The target is a bacterial HIT domain-containing protein.

Target sequence: MSDSSFVNPNNTQARGDDTYKNIIDKIKEDKVCPFCPEQLALYHKNPIITENDTWLLTKNMYPYKGAKHHFLLIHKKHISSPEELSADAKKDLFDIILWTNRELKIPGGTFFMRYGDTRYTGASVAHLHAQLVSSDPTQEGYEPVLARIG

Starting minibinder sequence: SRSEEEKKEALADFIESAREYEKEGTFNFKVFKRQARYLVRGYGFSDEVKEALEKSGGSEELLDALEKYL

Co-folded model of the target and the binder:
């Protein structure tokens, strides 16, 4: 997969069916970045919950099985690597994570960022974003949330 | 270009998601209105829909206005 590709359809198998893969295939055919502001509304139907100067917060449309919360933290400008983050963007990222935990009363979670060559990361979208995942261990039938790392 | 069915499905999905989100009480109308604007412009909705969106001054009013075009 070329590093210039905006999406990687090969990294959709963790969702367990072809629906997500078909959507990513269509986006690749359209040759657009789905996380840039003009395109996000066309491909992402969940409302943007909040923002700061450099990040958007929204619910993932395709949450991991068992997640009570699964958020996307999308960088507002098109970059693909944390090396491209400004100092302000780094601070803003943790600010919006902490805001999310406080506002939604999230007692614990996992924050991660897939970056760089999507063949190594399992990321479906190259545009830099982070994910915040939290489970509900009190729910009947609880099992840990599973994610493929790469 | 997008079909009329595709446009209505996207709008319906957006409205459903927004109404569910508003129940949680963390709605930011300014951000939501901007996202809705990108959606109606990008899908090629009519000027009537765009004008109804811009006249809306709150979340319920905006969602009610958009539902008329489903």

Every structure and effect described here comes from computational prediction, and none has been measured in the laboratory.

## Round 1: Y38E

Binder Y38, in helix 2, rests against target E38. For the Y38E variant, predicted affinity rises relative to the starting sequence, and it becomes the parent sequence. The glutamate only grazes target P37 and A41. Elsewhere, binder N28 gains a backbone hydrogen bond with target I49 and contact with T50, while binder Y43 hydrogen-bonds to target K45. Removing the ring may let the binder settle more closely.

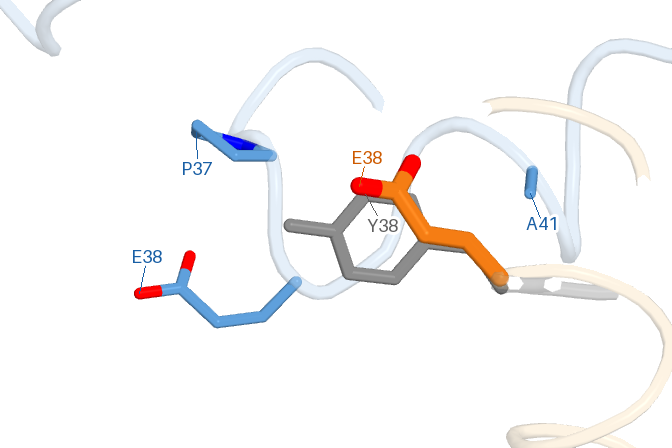
Y38E beside target P37, E38 and A41, with the old side chain in gray, the new one in orange and target residues in blue. Dashes in these pictures mark polar contacts in a single prediction; the text counts only contacts that most of the models share.

## Round 2: E38R

E38R replaces the binder glutamate that grazes target P37 and A41. Predicted binding is much weaker than that of the parent sequence, which is retained. No reliable bound arrangement emerges. A long, positive side chain may suit this site poorly, although the nearby target E38 might have been expected to welcome it.

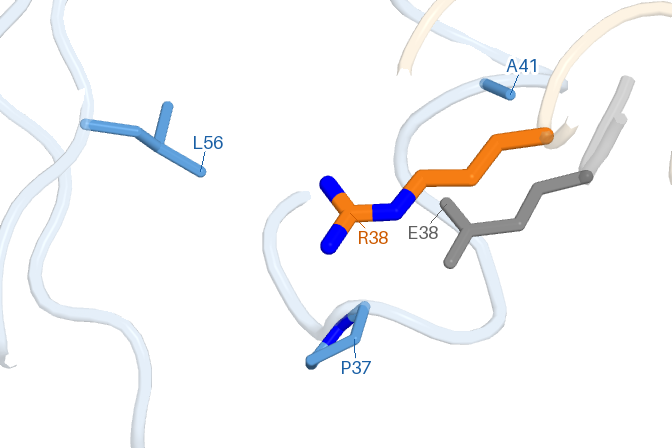
E38R with target P37, A41 and L56.

## Round 3: Y21Q

Binder Y21, in helix 1, lies against target P47, I49 and K59. Modelling Y21Q suggests far poorer binding, and the replacement is dropped. The binder cannot be placed with confidence. Glutamine's polar amide is probably an inadequate cover for the nonpolar surface of P47 and I49.

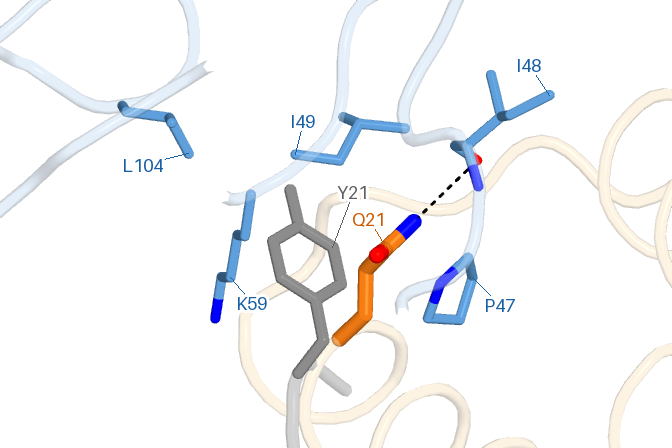
Y21Q with target P47, I49 and K59.

## Round 4: R2L+F27Y

Binder R2, near the N-terminus, brushes target L42, and F27, in the loop between helices 1 and 2, contacts target P47. For R2L+F27Y, predicted affinity falls sharply, so the parent sequence stands. No dependable complex is obtained. An added hydroxyl could be awkward near the nonpolar proline, but the two replacements cannot be separated.

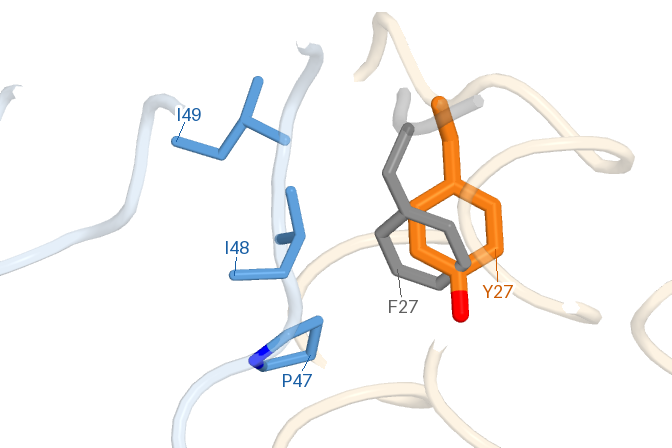
F27Y with target P47, I48 and I49.

## Round 5: F14M

F14M alters a helix 1 residue that makes only glancing contact with target K45. Binding is predicted to be stronger than that of the parent sequence, and M14 is carried forward. Methionine touches K45 just as lightly, so the contacts do not explain the gain.

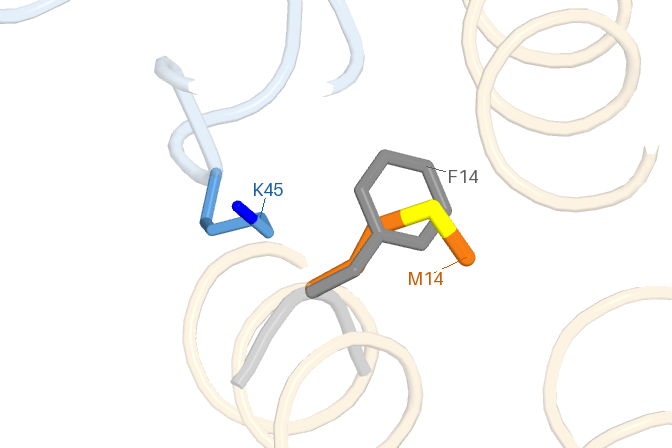
F14M with target K45.

## Round 6: A18N+F27I+F32M+G42I

In the binder, A18 skims target P47, F27 covers P47 and I49, F32 lies on P47, and G42 skims target L42. Modelling A18N+F27I+F32M+G42I suggests much poorer binding, and the set is discarded.

Binder N18 still skims P47, I27 keeps only P47, and M32 has no stable contact. Binder I42 now meets target L42, and V31 reaches target T50. However, the hydrogen bonds from binder S17 to target N46, N28 to the I49 backbone and Q35 to the H44 backbone disappear. The added packing apparently cannot offset this loosening, though no single replacement can be blamed.

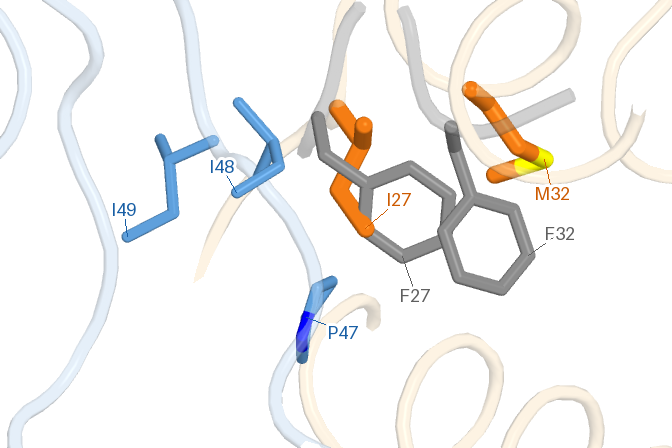
F27I and F32M with target P47, I48 and I49.

## Round 7: F32Y

Binder F32, in helix 2, presses against target P47. For the F32Y variant, predicted affinity falls, and the parent sequence is kept. Tyrosine maintains the P47 contact, but binder F27 loses target I49. In this setting, the hydroxyl may displace the neighbouring ring.

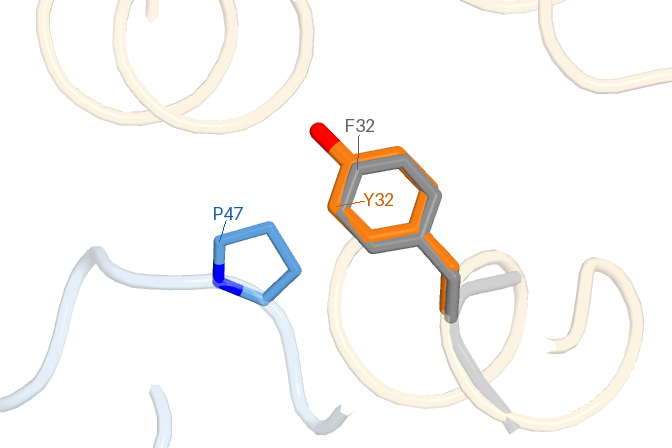
F32Y with target P47.

## Round 8: R2T+S17H+N28T+G42K

Binder R2 and G42 lightly touch target L42, S17 hydrogen-bonds to target N46, and N28 pairs its backbone with that of target I49. With R2T+S17H+N28T+G42K, predicted binding is far weaker than that of the parent sequence, which remains in place. The model finds no convincing bound position. Histidine may be too large for the serine's site, but any of the replacements could contribute.

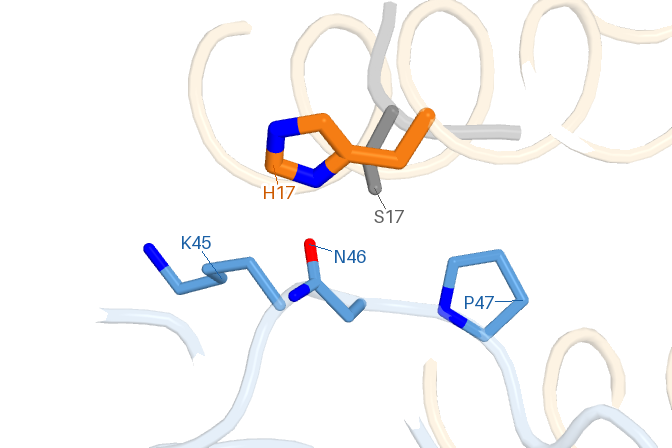
S17H with target K45, N46 and P47.

## Round 9: R2Y+F27I+V31P+F32Y

Binder R2 grazes target L42, F27 covers P47 and I49, V31 sits on I48 and E51, and F32 on P47. Modelling R2Y+F27I+V31P+F32Y suggests better binding, and this variant becomes the parent sequence.

Binder Y2, P31 and Y32 keep their predecessors' partners, while I27 retains only P47. Binder N28 loses its backbone bond, and R34 approaches the similarly charged target K76, so the contacts offer no evident explanation. Proline may stabilize the start of helix 2, or the smaller I27 may make room for Y32. F32Y is unfavorable alone in round 7, so its effect either depends on context or is outweighed here.

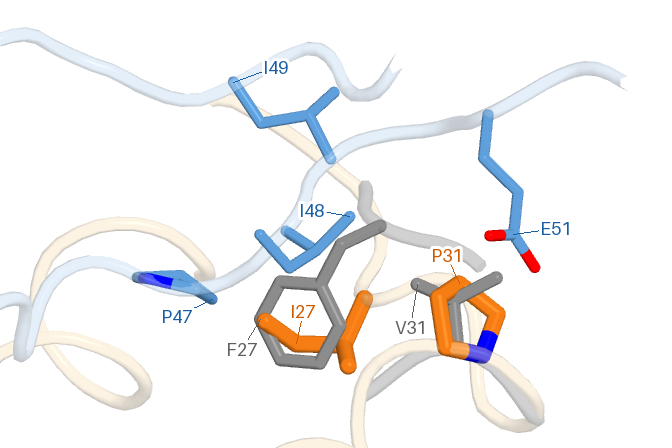
V31P and F27I with target P47, I48, I49 and E51.

## Round 10: P31H

Binder P31 nestles against target I48 and E51. For the P31H variant, predicted affinity falls steeply, and proline stays. Histidine keeps these partners and adds a hydrogen bond to E51, but binder I27 leaves target P47 and Q35 loses its bond to the target H44 backbone. Binder R34 also moves away from target K76. The larger ring probably pushes the binder out of position, at a cost the new bond cannot repay.

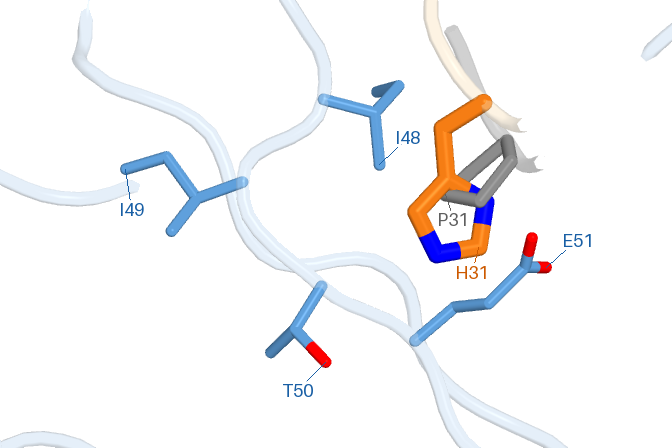
P31H with target I48, T50 and E51.

## Round 11: L39V

L39V changes a helix 2 residue that leans on target K45. Predicted binding is weaker than that of the parent sequence, so leucine is retained. Valine contacts target A41 instead. It is probably too short to reach the lysine's hydrocarbon stem, and its branching also suits a helix less well.

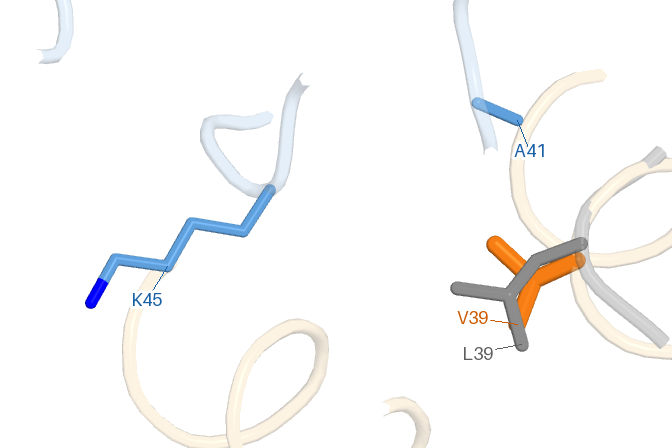
L39V with target A41 and K45.

## Round 12: Y21T+G25V

Binder Y21 spans target P47, I49 and K59, whereas G25, in the loop, has no consistent partner. Modelling Y21T+G25V suggests better binding, and both replacements enter the parent sequence.

Threonine keeps P47 and I49, and valine adds packing on target I49 and L104. Binder A18 closes onto P47, while N28 regains its backbone bond with I49 and hydrogen-bonds to target T50. Unlike glutamine in round 3, threonine offers a compact shape and a methyl group, and has V25 beside it. The pair plausibly covers this hydrophobic patch more fully, though neither is tested alone.

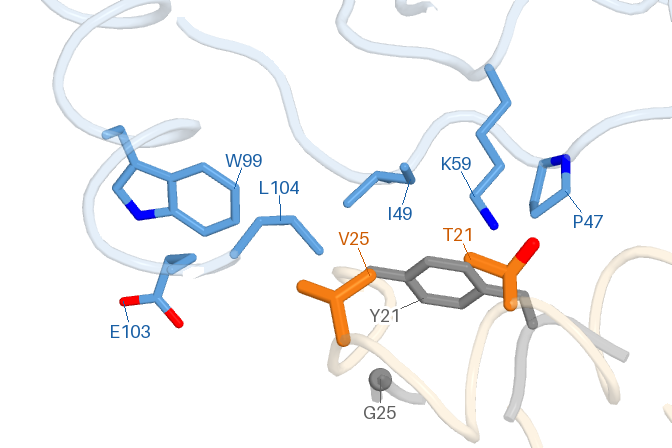
Y21T and G25V with target P47, I49, K59 and L104.

## Round 13: G42L

Binder G42, in helix 2, is in marginal contact with target L42. For the G42L variant, predicted affinity stays level, and the parent sequence is unchanged. The new leucine and binder Y2 both settle against target L42. This patch may be too peripheral for extra packing to matter.

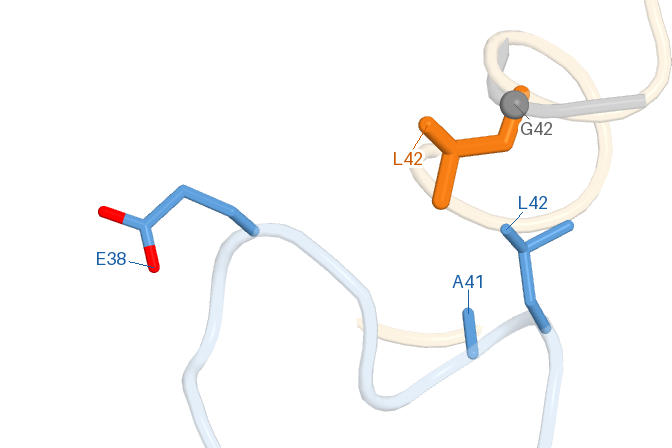
G42L with target E38, A41 and L42.

## Round 14: P31A

P31A replaces the proline that now touches target I48, T50 and E51. Predicted binding is on par with that of the parent sequence, which keeps P31. Alanine holds I48 and E51 but not T50, and binder N28 loses its hydrogen bond to T50. Together with round 10, this suggests that small size matters more here than the proline ring.

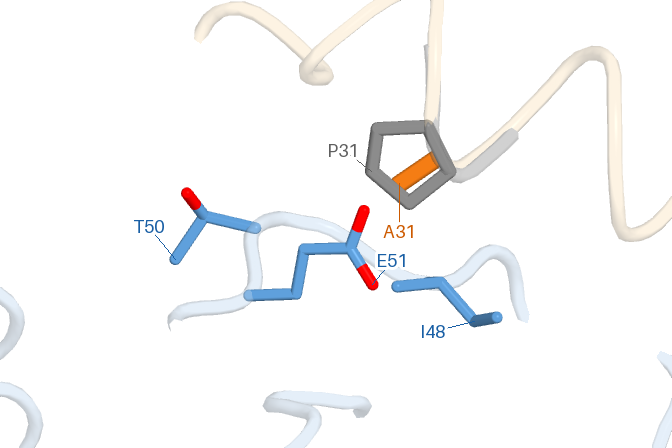
P31A with target I48, T50 and E51.

## Round 15: A10Y

Binder A10, in helix 1, just reaches target K45. Modelling A10Y suggests essentially unchanged binding, and it is not adopted. The tyrosine hydrogen-bonds to the target backbone from A41 to H44 and lies against L42 and K45. Binder D13 gains a salt bridge with K45, and Q35 meets target A41, but binder L39 and Y43 both lose K45. The new interactions seem merely to substitute for the old.

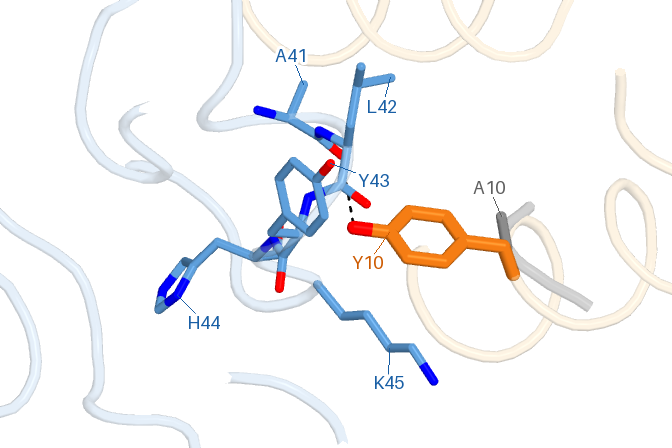
A10Y with target A41, L42, Y43, H44 and K45.

## Round 16: T21M

Binder T21 rests on target P47 and I49. For the T21M variant, predicted affinity holds steady, so threonine remains. Methionine preserves these contacts and extends to target K59. With V25 present, covering P47 and I49 appears sufficient, and the longer reach adds little.

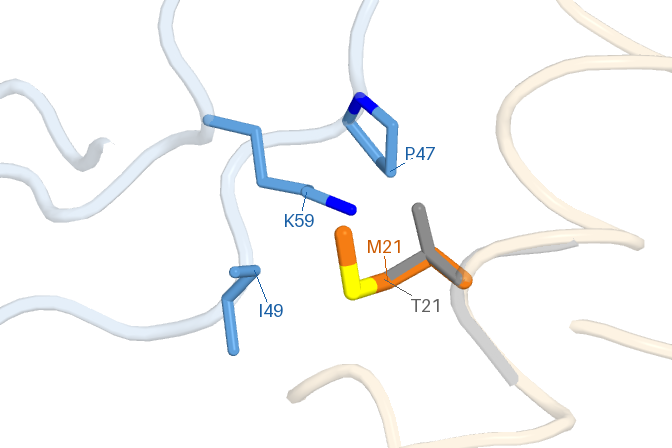
T21M with target P47, I49 and K59.

## Round 17: I27M

I27M alters the binder loop residue lying on target P47. Predicted binding is comparable to that of the parent sequence, which is kept. Methionine also sits on P47, suggesting that either nonpolar side chain serves. The bond from binder N28 to target T50 is again lost without evident cost.

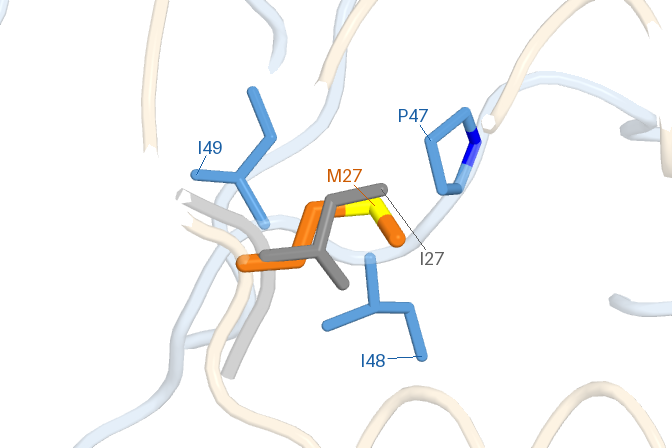
I27M with target P47, I48 and I49.

## Round 18: S17V+K30N+E38K+Y43K

Binder S17 hydrogen-bonds to target N46, K30 grazes E51, and E38 grazes P37 and A41. Binder Y43 packs against target L42 and K45, hydrogen-bonding to the backbone of L42 and to K45. Modelling S17V+K30N+E38K+Y43K suggests far poorer binding, and none of these replacements is kept.

Binder V17 touches target K45, N46 and P47 but cannot form the serine's bond. Binder K38 bonds to the target P37 backbone, while N30 and K43 have no lasting partners. Binder L39 shifts from target K45 to A41, which Q35 also meets. Losing the S17 and Y43 interactions is a plausible cause, as is a positive charge at position 38, but their contributions are unresolved.

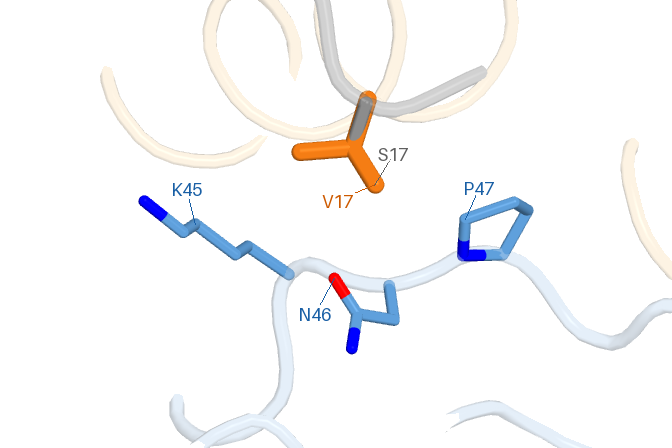
S17V with target K45, N46 and P47.

## Round 19: D13W+T21W+P31R+Y43E

Binder D13 lies against target K45, T21 against P47 and I49, and P31 against I48, T50 and E51, while Y43 holds L42 and K45. For D13W+T21W+P31R+Y43E, predicted affinity drops greatly, and the parent sequence stands. No trustworthy complex is modelled. Crowding by the larger residues and loss of the tyrosine ring may each contribute.

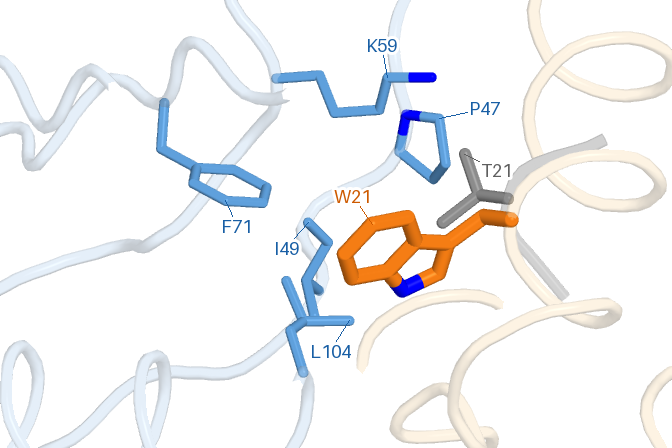
T21W with target P47, I49, K59 and L104.

## The final design and what the target favors

The best design is that of round 12, carrying R2Y+F14M+Y21T+G25V+F27I+V31P+F32Y+Y38E. Its interface is modelled with confidence, and its predicted binding is far stronger than that of the starting sequence.

Final sequence: SYSEEEKKEALADMIESARETEKEVTINFKPYKRQARELVRGYGFSDEVKEALEKSGGSEELLDALEKYL

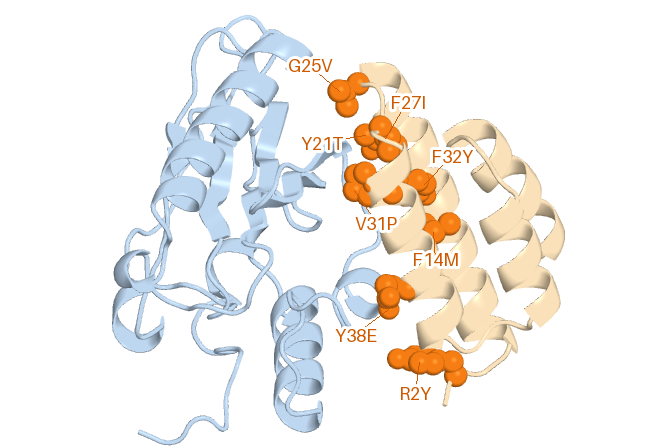
The final complex, with the target in pale blue, the binder in pale orange and side chains that differ from the start as orange spheres.

The predictions favor a binder that fits closely along target L42 to E51, centred on P47 and I49. Binder A18, T21, I27 and Y32 surround P47, and V25 extends the nonpolar cover to I49 and L104. Methionine is tolerated at binder position 21 or 27. Position 31 suits a small residue such as proline or alanine, and position 39 prefers leucine to valine against target K45, which D13 and Y43 also contact.

The favored design adds polar anchors: binder S17 to target N46, Q35 to the H44, N46 and I48 backbone, N28 to the I49 backbone, and Y43 to L42 and K45. Binder E24 and R34 form salt bridges with target K59 and E51. None of these anchors is tested by a single replacement, so their individual worth is uncertain.

The predictions favor glutamate over tyrosine or arginine at binder position 38, and argue against glutamine at 21, bulk at 31, and F32Y while F27 is present. Larger residues at binder positions 10 and 42 add contacts without predicted benefit, so preserving the fit around target P47 appears more valuable than enlarging the edge of the interface.